# A nanobody against a YdhG-like domain

## The starting interface

The starting design is a nanobody (VHH) modelled with all three of its CDR loops against a YdhG-like domain-containing protein from Chitinophagaceae. All structures and outcomes here are computed rather than measured, with the effect of each sequence change inferred from how a structure prediction model rates the interface.

Target sequence: MPSAMKSATNNVLDYIESLPQWSKEICCELRRITLAADASIAEEWKWGPHYSSQGMVCGYGAFQKHVKLTFFNGSAMKDPKGLFNHCVDNEFSRSIKYTDISEIDAKTLTTYIKESIAANKKGFKRVVTDKTVDVPEDLQKALKANKKATAYFDGLTYGYKKEYIEHVTTAKQEKTRLDRIAKIVDLCAEEKTLNHKYKK

Starting nanobody: QVQLAESGGGLVQPGGSLRLSCSASGGMYDIDQLGWYRQAPGKQRELVASINMMLPGYTNYADSVKGRFTISRDNVEKRVYLEMNNLKPEDTAVYYCNAAEGGQSYWGQGTQVTVSS

Predicted complex (target, then binder):
Amino acid sequence: MPSAMKSATNNVLDYIESLPQWSKEICCELRRITLAADASIAEEWKWGPHYSSQGMVCGYGAFQKHVKLTFFNGSAMKDPKGLFNHCVDNEFSRSIKYTDISEIDAKTLTTYIKESIAANKKGFKRVVTDKTVDVPEDLQKALKANKKATAYFDGLTYGYKKEYIEHVTTAKQEKTRLDRIAKIVDLCAEEKTLNHKYKK
Amino acid sequence: QVQLAESGGGLVQPGGSLRLSCSASGGMYDIDQLGWYRQAPGKQRELVASINMMLPGYTNYADSVKGRFTISRDNVEKRVYLEMNNLKPEDTAVYYCNAAEGGQSYWGQGTQVTVSS
Repeated sequence: MPSAMKSATNNVLDYIESLPQWSKEICCELRRITLAADASIAEEWKWGPHYSSQGMVCGYGAFQKHVKLTFFNGSAMKDPKGLFNHCVDNEFSRSIKYTDISEIDAKTLTTYIKESIAANKKGFKRVVTDKTVDVPEDLQKALKANKKATAYFDGLTYGYKKEYIEHVTTAKQEKTRLDRIAKIVDLCAEEKTLNHKYKK
Repeated sequence: QVQLAESGGGLVQPGGSLRLSCSASGGMYDIDQLGWYRQAPGKQRELVASINMMLPGYTNYADSVKGRFTISRDNVEKRVYLEMNNLKPEDTAVYYCNAAEGGQSYWGQGTQVTVSS
């Protein structure tokens, strides 16, 4: 009788075999370390190699110039060696990029995998909620004073609203915050995004 | 902060063609998947086409667009394209560029495509 683990493992092995040599070597080593870290780990195929133990743990895949290892509960991990790449807006996941097999420290990575499993045992969940934004009251008041700006801002998707809001909330000084609010109102009245000039 | 910008939408007659473009800026260097979704009034947003950014770079298409639409990517310019041929009235929708990373999605503003006889 075929098993789900045997089928997923065949997909992982076929994937790794299909890779260029440099990334094949990295993926082989990541697979070895991951499977060795804890007997509870299940190997899965979810658009690439994935591993779980009481929840999602990690997955990896090769890109043109790097192999990316992602911890799907990375936000709950301490990352004592500072290995997680600078990530943009991911709420839960953290990643490590490898360009050469020598960058893999098996002892450190084993520790990270065990920490990921421990987080799942403690009840970590990727809570998927409707994405809404809490608009700061000072920004909201400034937008309301300009009907064109309000109309544009209210029609933005979550990601664009969040970008404007974070531009305001990350200001350390009140003068900077007020200047950023004024700029946002002007940009919204002109139907422009915060980074419109950097699209080229 | 990820920003996606769509262009190329418009009004076209049935049987016509359009090419959508999506540019990405900000911290997009770790994207797992790029794609196009669409949403008609009163309907749920649905996948149209996607590229898995992992090698070998699988593409996936909704059954309703197979053979008519082609997704492609320009690695140098960091753009994704959707070539839409033999357009039908049921293709009328707002088309959204999508990027996914670590199970989290990022969306563009959308571009309207209207197919009207």

Residues are numbered sequentially along each chain, not by an antibody scheme, and replacements always refer to the binder. In CDR1, D30 and D32 form salt bridges with target K97 and K68, respectively. In CDR2, M54 and L55 cover a largely nonpolar patch that includes target Y15, P20 and F63. CDR3 pairs E101 with target K68 and hydrogen-bonds to target N90, S93 and R126, while the framework touches target V88, Y160 and E163.

## CDR2 and the surface around target Y15

The first mutant combines M54Y, P56R and A100I, and predicted binding is improved. Y54 keeps the methionine's contacts with target Y15, G61 and F63, and also rests against target W47 and hydrogen-bonds to it. I100 reaches the same tryptophan, where alanine had no steady contact. R56 lies against target Y15 and S18 and bonds to the S18 backbone, whereas proline only grazed Y15. The binder settles differently, adding a hydrogen bond from D30 to target H66 and a contact from Y58 to target W45. Covering W47 plausibly helps, although the replacements cannot be credited separately. This mutant becomes the current lead.

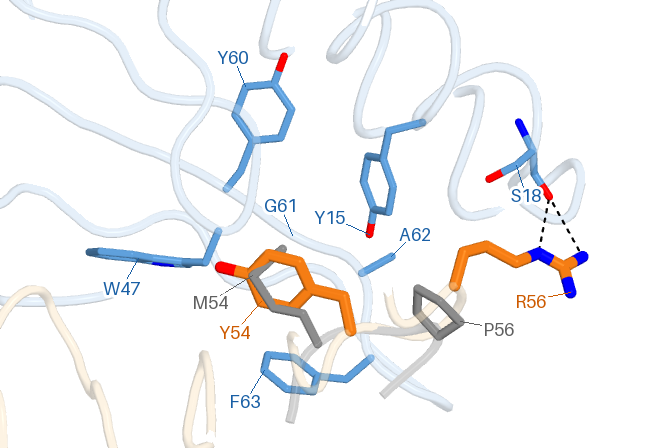
M54Y and P56R near target Y15, S18, W47 and F63, with old side chains in gray, new ones in orange and target residues in blue. Dashes in these pictures mark polar contacts in a single prediction; only those that persist from model to model count as bonds in the text.

With R56G, predicted binding is improved again. Glycine gives up the arginine's contacts with target Y15 and S18, and backbone hydrogen bonds from binder E101 and G102 to target N90 also disappear. The contacts do not explain the gain, though glycine may let the loop turn more easily. G56 is carried forward.

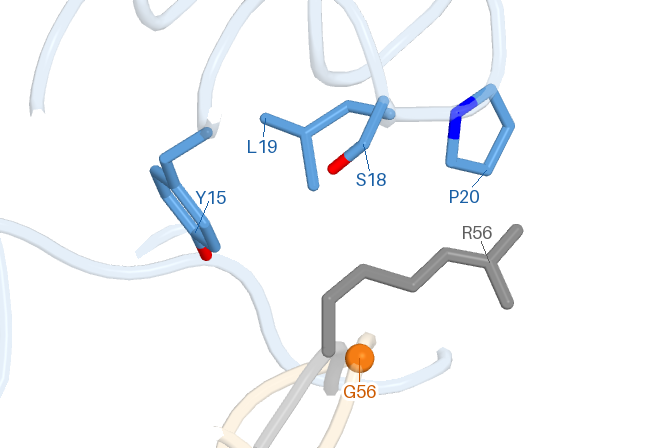
R56G beside target Y15, S18, L19 and P20.

## The loops around target K68

Predicted binding is greatly reduced by I31V, Y58A and E101I together. Binder position 31 only brushes target F63 with either side chain, but A58 loses the tyrosine's contact with target W45, and I101 cannot keep the glutamate's salt bridge to target K68. As the binder moves, its D32, Y54 and I100 all stop resting on target W47. Any of these losses could contribute, and the current lead is retained.

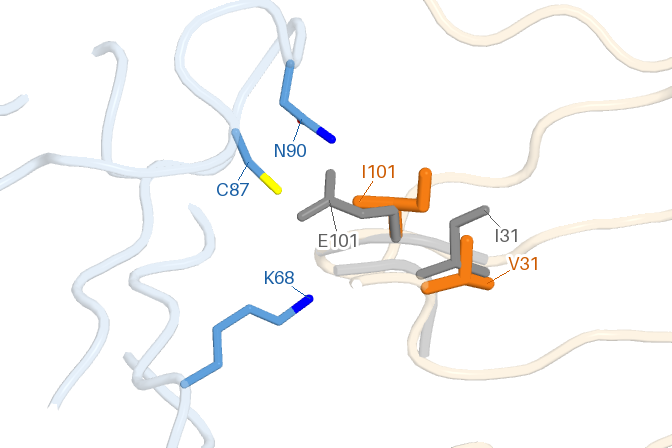
E101I and I31V with target K68, C87 and N90, the earlier binder superimposed on the new pose.

The combination D30E, M53V and E101Q also leaves predicted binding greatly reduced, with no reliable placement of the binder. In the current lead, D30 bonds to target H66, K68 and K97, E101 pairs with target K68, and M53 scarcely meets target F63. Lengthening one acid and neutralizing another could disturb this polar network, but an effect of V53 on loop shape cannot be excluded.

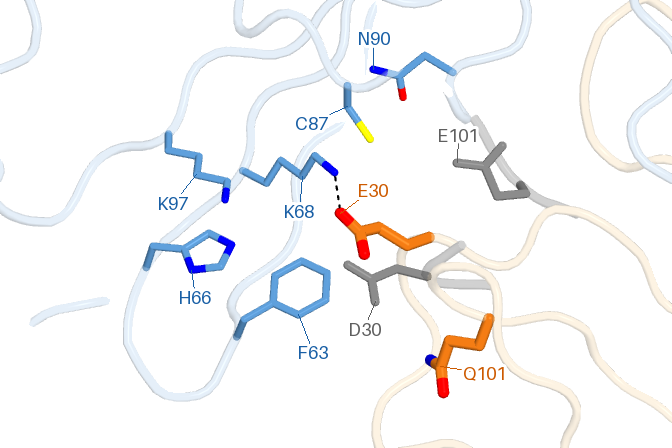
D30E and E101Q with target F63, H66, K68, N90 and K97.

When G102D and G103F are introduced, predicted binding is improved. G102 offered only a backbone hydrogen bond to target S93. D102 keeps it, adds bonds to target T70 and N90, and forms a salt bridge with target K68, which binder E101 releases as the complex rearranges. G103 only skimmed target W47 and F72, whereas F103 nestles among target W47, H50, M56, T70 and F72, its backbone bonded to target R126. An acid beside a lysine and a ring in an aromatic pocket both look well suited, and the pair enters the current lead.

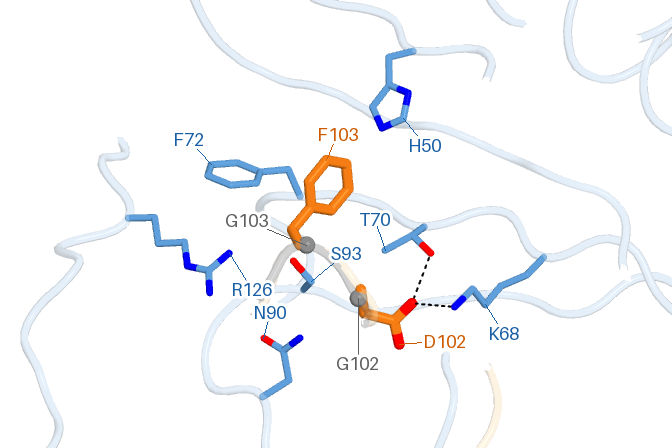
G103F and G102D among target H50, K68, T70, F72 and S93, the earlier binder superimposed on the new pose.

## The surroundings of target W45 and W47

Y58L with Q104R leaves predicted binding essentially unchanged. Leucine touches target W45 as tyrosine did. R104 trades the glutamine's hydrogen bond to target R126 for one to the backbone of target D89, and lies along target N90 and F92. Both positions appear to have some latitude, but neither replacement is kept.

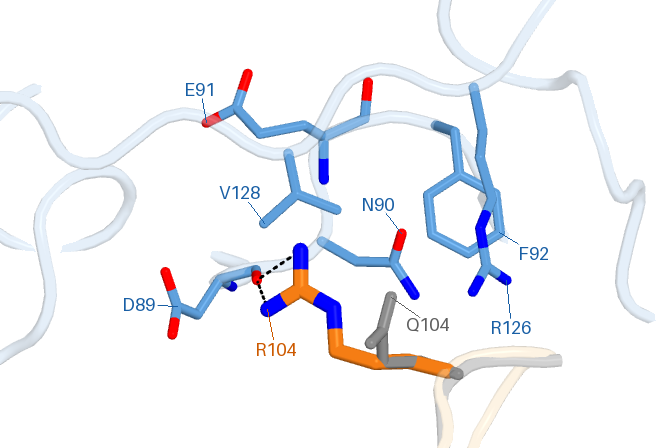
Q104R near target D89, N90, F92 and R126, the earlier binder superimposed on the new pose.

After N52D alone, predicted binding is greatly reduced, and the complex can no longer be modelled with confidence. N52 lies against target W47 and hydrogen-bonds to its backbone. Aspartate is nearly the same size but lacks the amide's hydrogen-bond donor and puts a charge beside the ring, either of which could account for the loss.

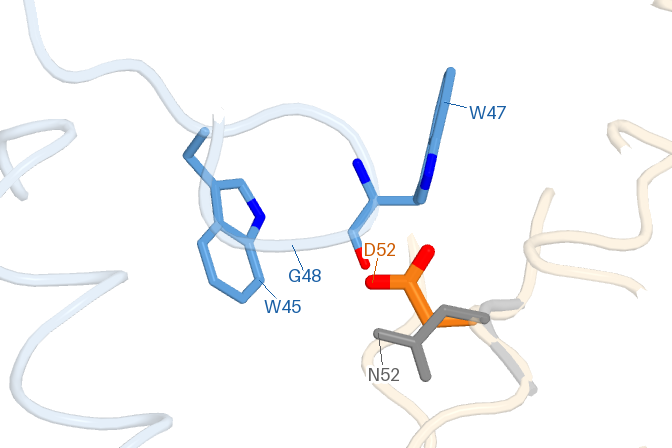
N52D by target W45, W47 and G48, the mutant superimposed on the earlier design's pose.

## The pocket at target F72

For L55V with F103L, predicted binding is reduced. V55 keeps the backbone bond to target A62 and still touches target L19 and F63, but no longer lies against target P20 or Q64. L103 stays in the pocket of a repositioned complex, meeting target R126 but losing H50 and T70. Both smaller side chains seem to fill their sites less completely.

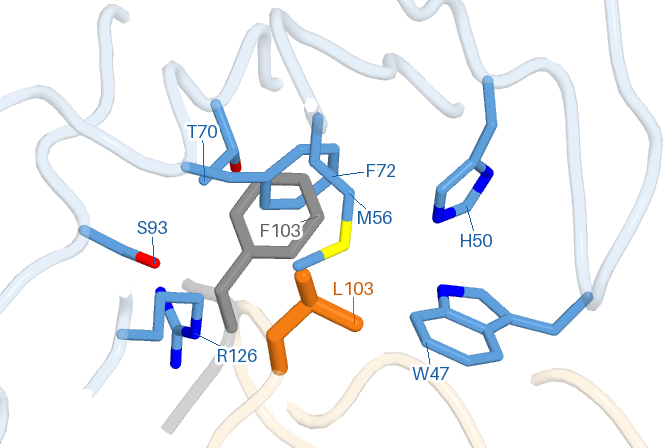
F103L among target W47, H50, M56, T70 and F72.

Predicted binding is likewise reduced with Y58L and F103W. L58 still meets target W45. Tryptophan retains most of the phenylalanine's neighbors and reaches target K46 and R126, but it loses target T70 and the binder shifts. Because Y58L was tolerated alongside Q104R, the larger ring is the likelier cause.

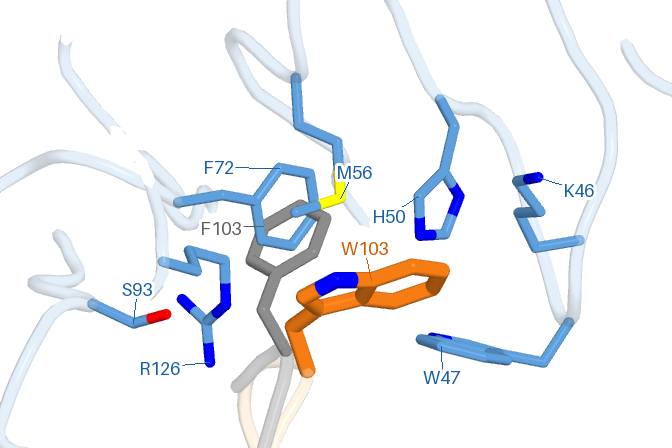
F103W among target K46, W47, H50, F72 and R126.

F103T and Q104D together give greatly reduced predicted binding, and no dependable arrangement of the two chains emerges. Threonine is probably too small and polar to cover the pocket as F103 does. D104 replaces a hydrogen-bond partner of target R126 and brings a negative charge near target D89, so it may share responsibility.

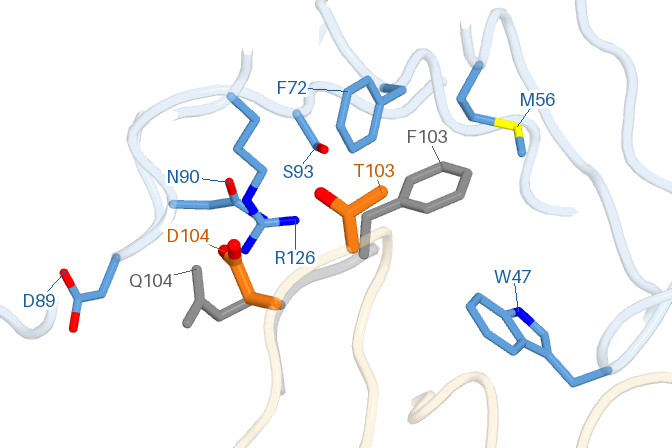
F103T and Q104D near target W47, F72, D89 and R126, the mutant superimposed on the earlier design's pose.

## The face between target W47 and F63

In the mutant carrying D32Q and Y54S, predicted binding is greatly reduced. Q32 touches target F63 but has neither the aspartate's salt bridge to target K68 nor its contact with target W47. S54 keeps only target Y15 from the broad surface that tyrosine covered. Binder Q33 and N52 also lose interactions with that tryptophan in the altered complex. A new salt bridge from binder D30 to target K68 apparently does not compensate.

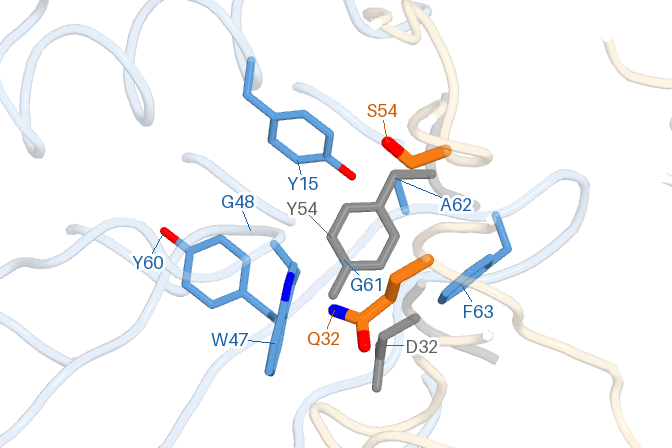
Y54S and D32Q with target Y15, W47, Y60, G61 and F63.

Pairing N52L with L55W likewise leaves predicted binding greatly reduced, and the binder's position is uncertain. Leucine cannot reproduce the side-chain hydrogen bonding of N52, whose partner is the target W47 backbone, as aspartate may also have failed to do. Tryptophan may additionally crowd the space L55 occupies among target L19, P20 and F63.

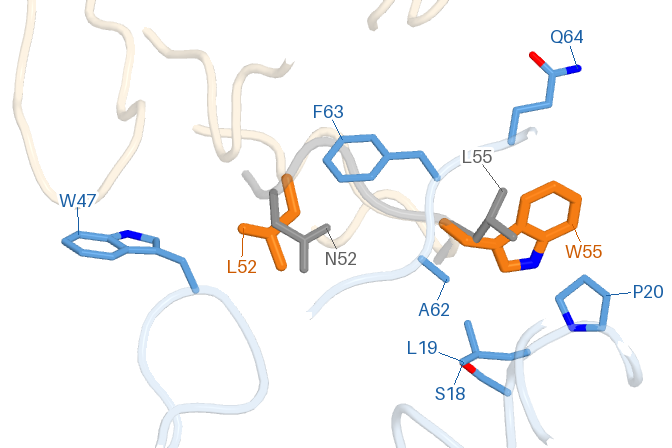
L55W and N52L near target L19, P20, W47 and F63.

With D30S, Y54M and Y58K, predicted binding is greatly reduced. The binder sits quite differently: S30 leaves the aspartate's polar partners for target M56 and F72, M54 leaves the tyrosine's patch and only grazes target V127 and T157, and K58 loses target W45. Methionine occupied that patch in the starting design, so its displacement probably reflects the combined changes.

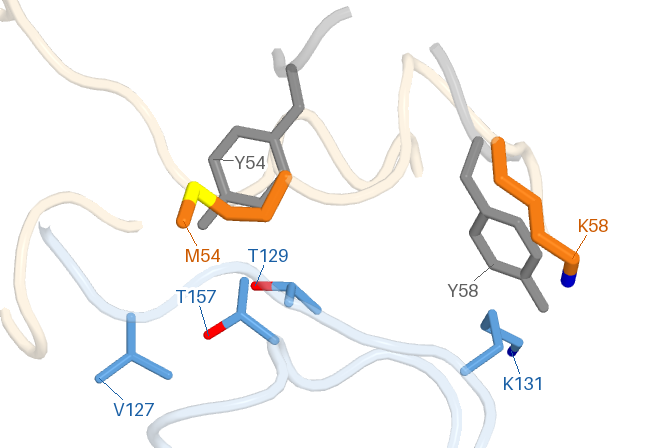
Y54M and Y58K with target V127, T129, K131 and T157, the earlier binder superimposed on the new pose.

## Polar contacts at target K97 and T70

On its own, D30Y yields reduced predicted binding. Tyrosine rests against target F63, H66 and K97 and keeps the backbone bond to target K68, but forfeits the K97 salt bridge and the H66 hydrogen bond. Binder L55 also slips off target L19. Extra surface contact seems a poor exchange for the acid's polar bonds.

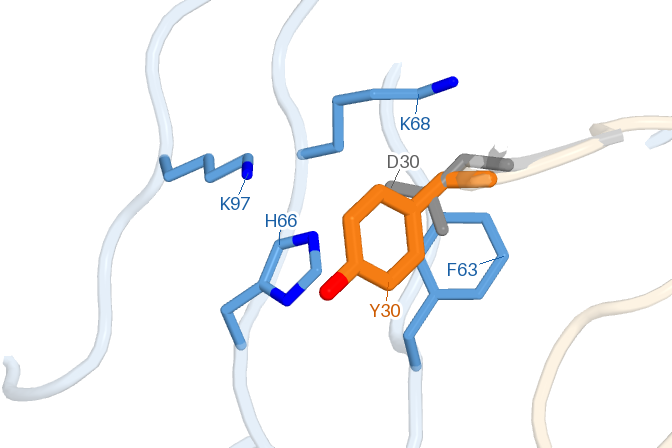
D30Y beside target F63, H66, K68 and K97.

Predicted binding is greatly reduced by D30W, for which no trustworthy complex is obtained. Tryptophan, like tyrosine, cannot form a salt bridge with target K97, and its greater bulk may be harder to accommodate.

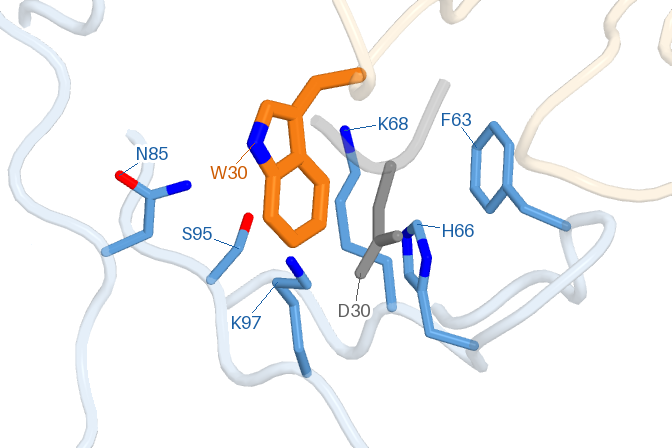
D30W near target F63, H66, K68 and K97.

The replacement D102S results in reduced predicted binding. Serine hydrogen-bonds to target K68 and S95 and still touches target T70, but lacks the aspartate's salt bridge and its bonds to T70 and N90. The binder shifts, loosening its D30 from target F63 and its N52 from target W47. This single change suggests that the carboxylate contributes in its own right.

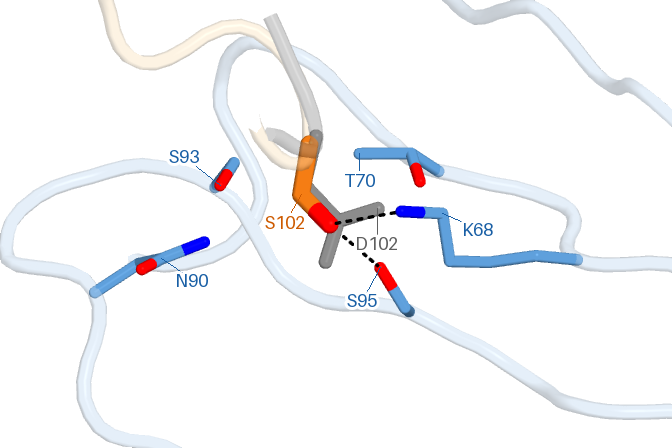
D102S with target K68, T70, N90, S93 and S95, the earlier binder superimposed on the new pose.

## The resulting design

The best design carries M54Y, P56G, A100I, G102D and G103F. Its interface is modelled with confidence, and predicted binding is greatly improved over the start.

Final nanobody: QVQLAESGGGLVQPGGSLRLSCSASGGMYDIDQLGWYRQAPGKQRELVASINMYLGGYTNYADSVKGRFTISRDNVEKRVYLEMNNLKPEDTAVYYCNAIEDFQSYWGQGTQVTVSS

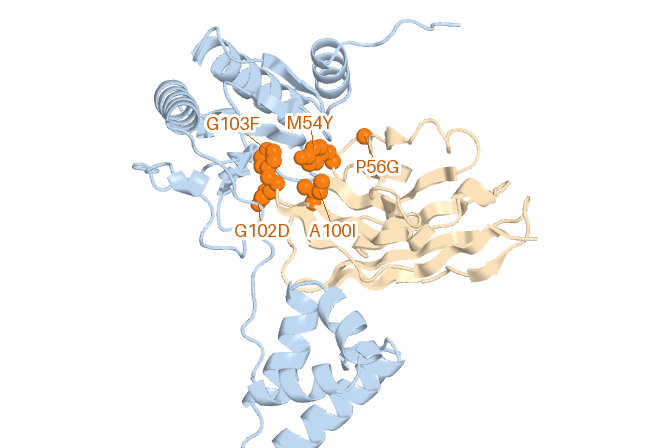
The whole final complex, with the target in pale blue, the binder in pale orange and side chains that differ from the start as orange spheres.

## What the target asks of a binder

The predictions favor a binder that surrounds target W47 while placing acids against the nearby lysines. Binder D32, Q33, N52, Y54, I100 and F103 all meet the tryptophan. The favored side chains are a neutral amide at 52 to bond with its backbone, tyrosine at 54 to span target Y15, W47 and F63, leucine at 55 beside target L19 and P20, and phenylalanine at 103 in the pocket by target F72. Aspartates at binder positions 30, 32 and 102 serve target K97 and K68. Glycine is preferred to arginine at binder position 56, while 58 and 104 seem more permissive, provided 58 stays large and hydrophobic enough to meet target W45.

The predictions argue most directly against aromatic rings at binder position 30, aspartate at 52 and loss of the acid at 102. Resizing the side chains at 55 or 103, shrinking Y54 and neutralizing D32 also look unfavorable, although these were tested only in combination with other replacements.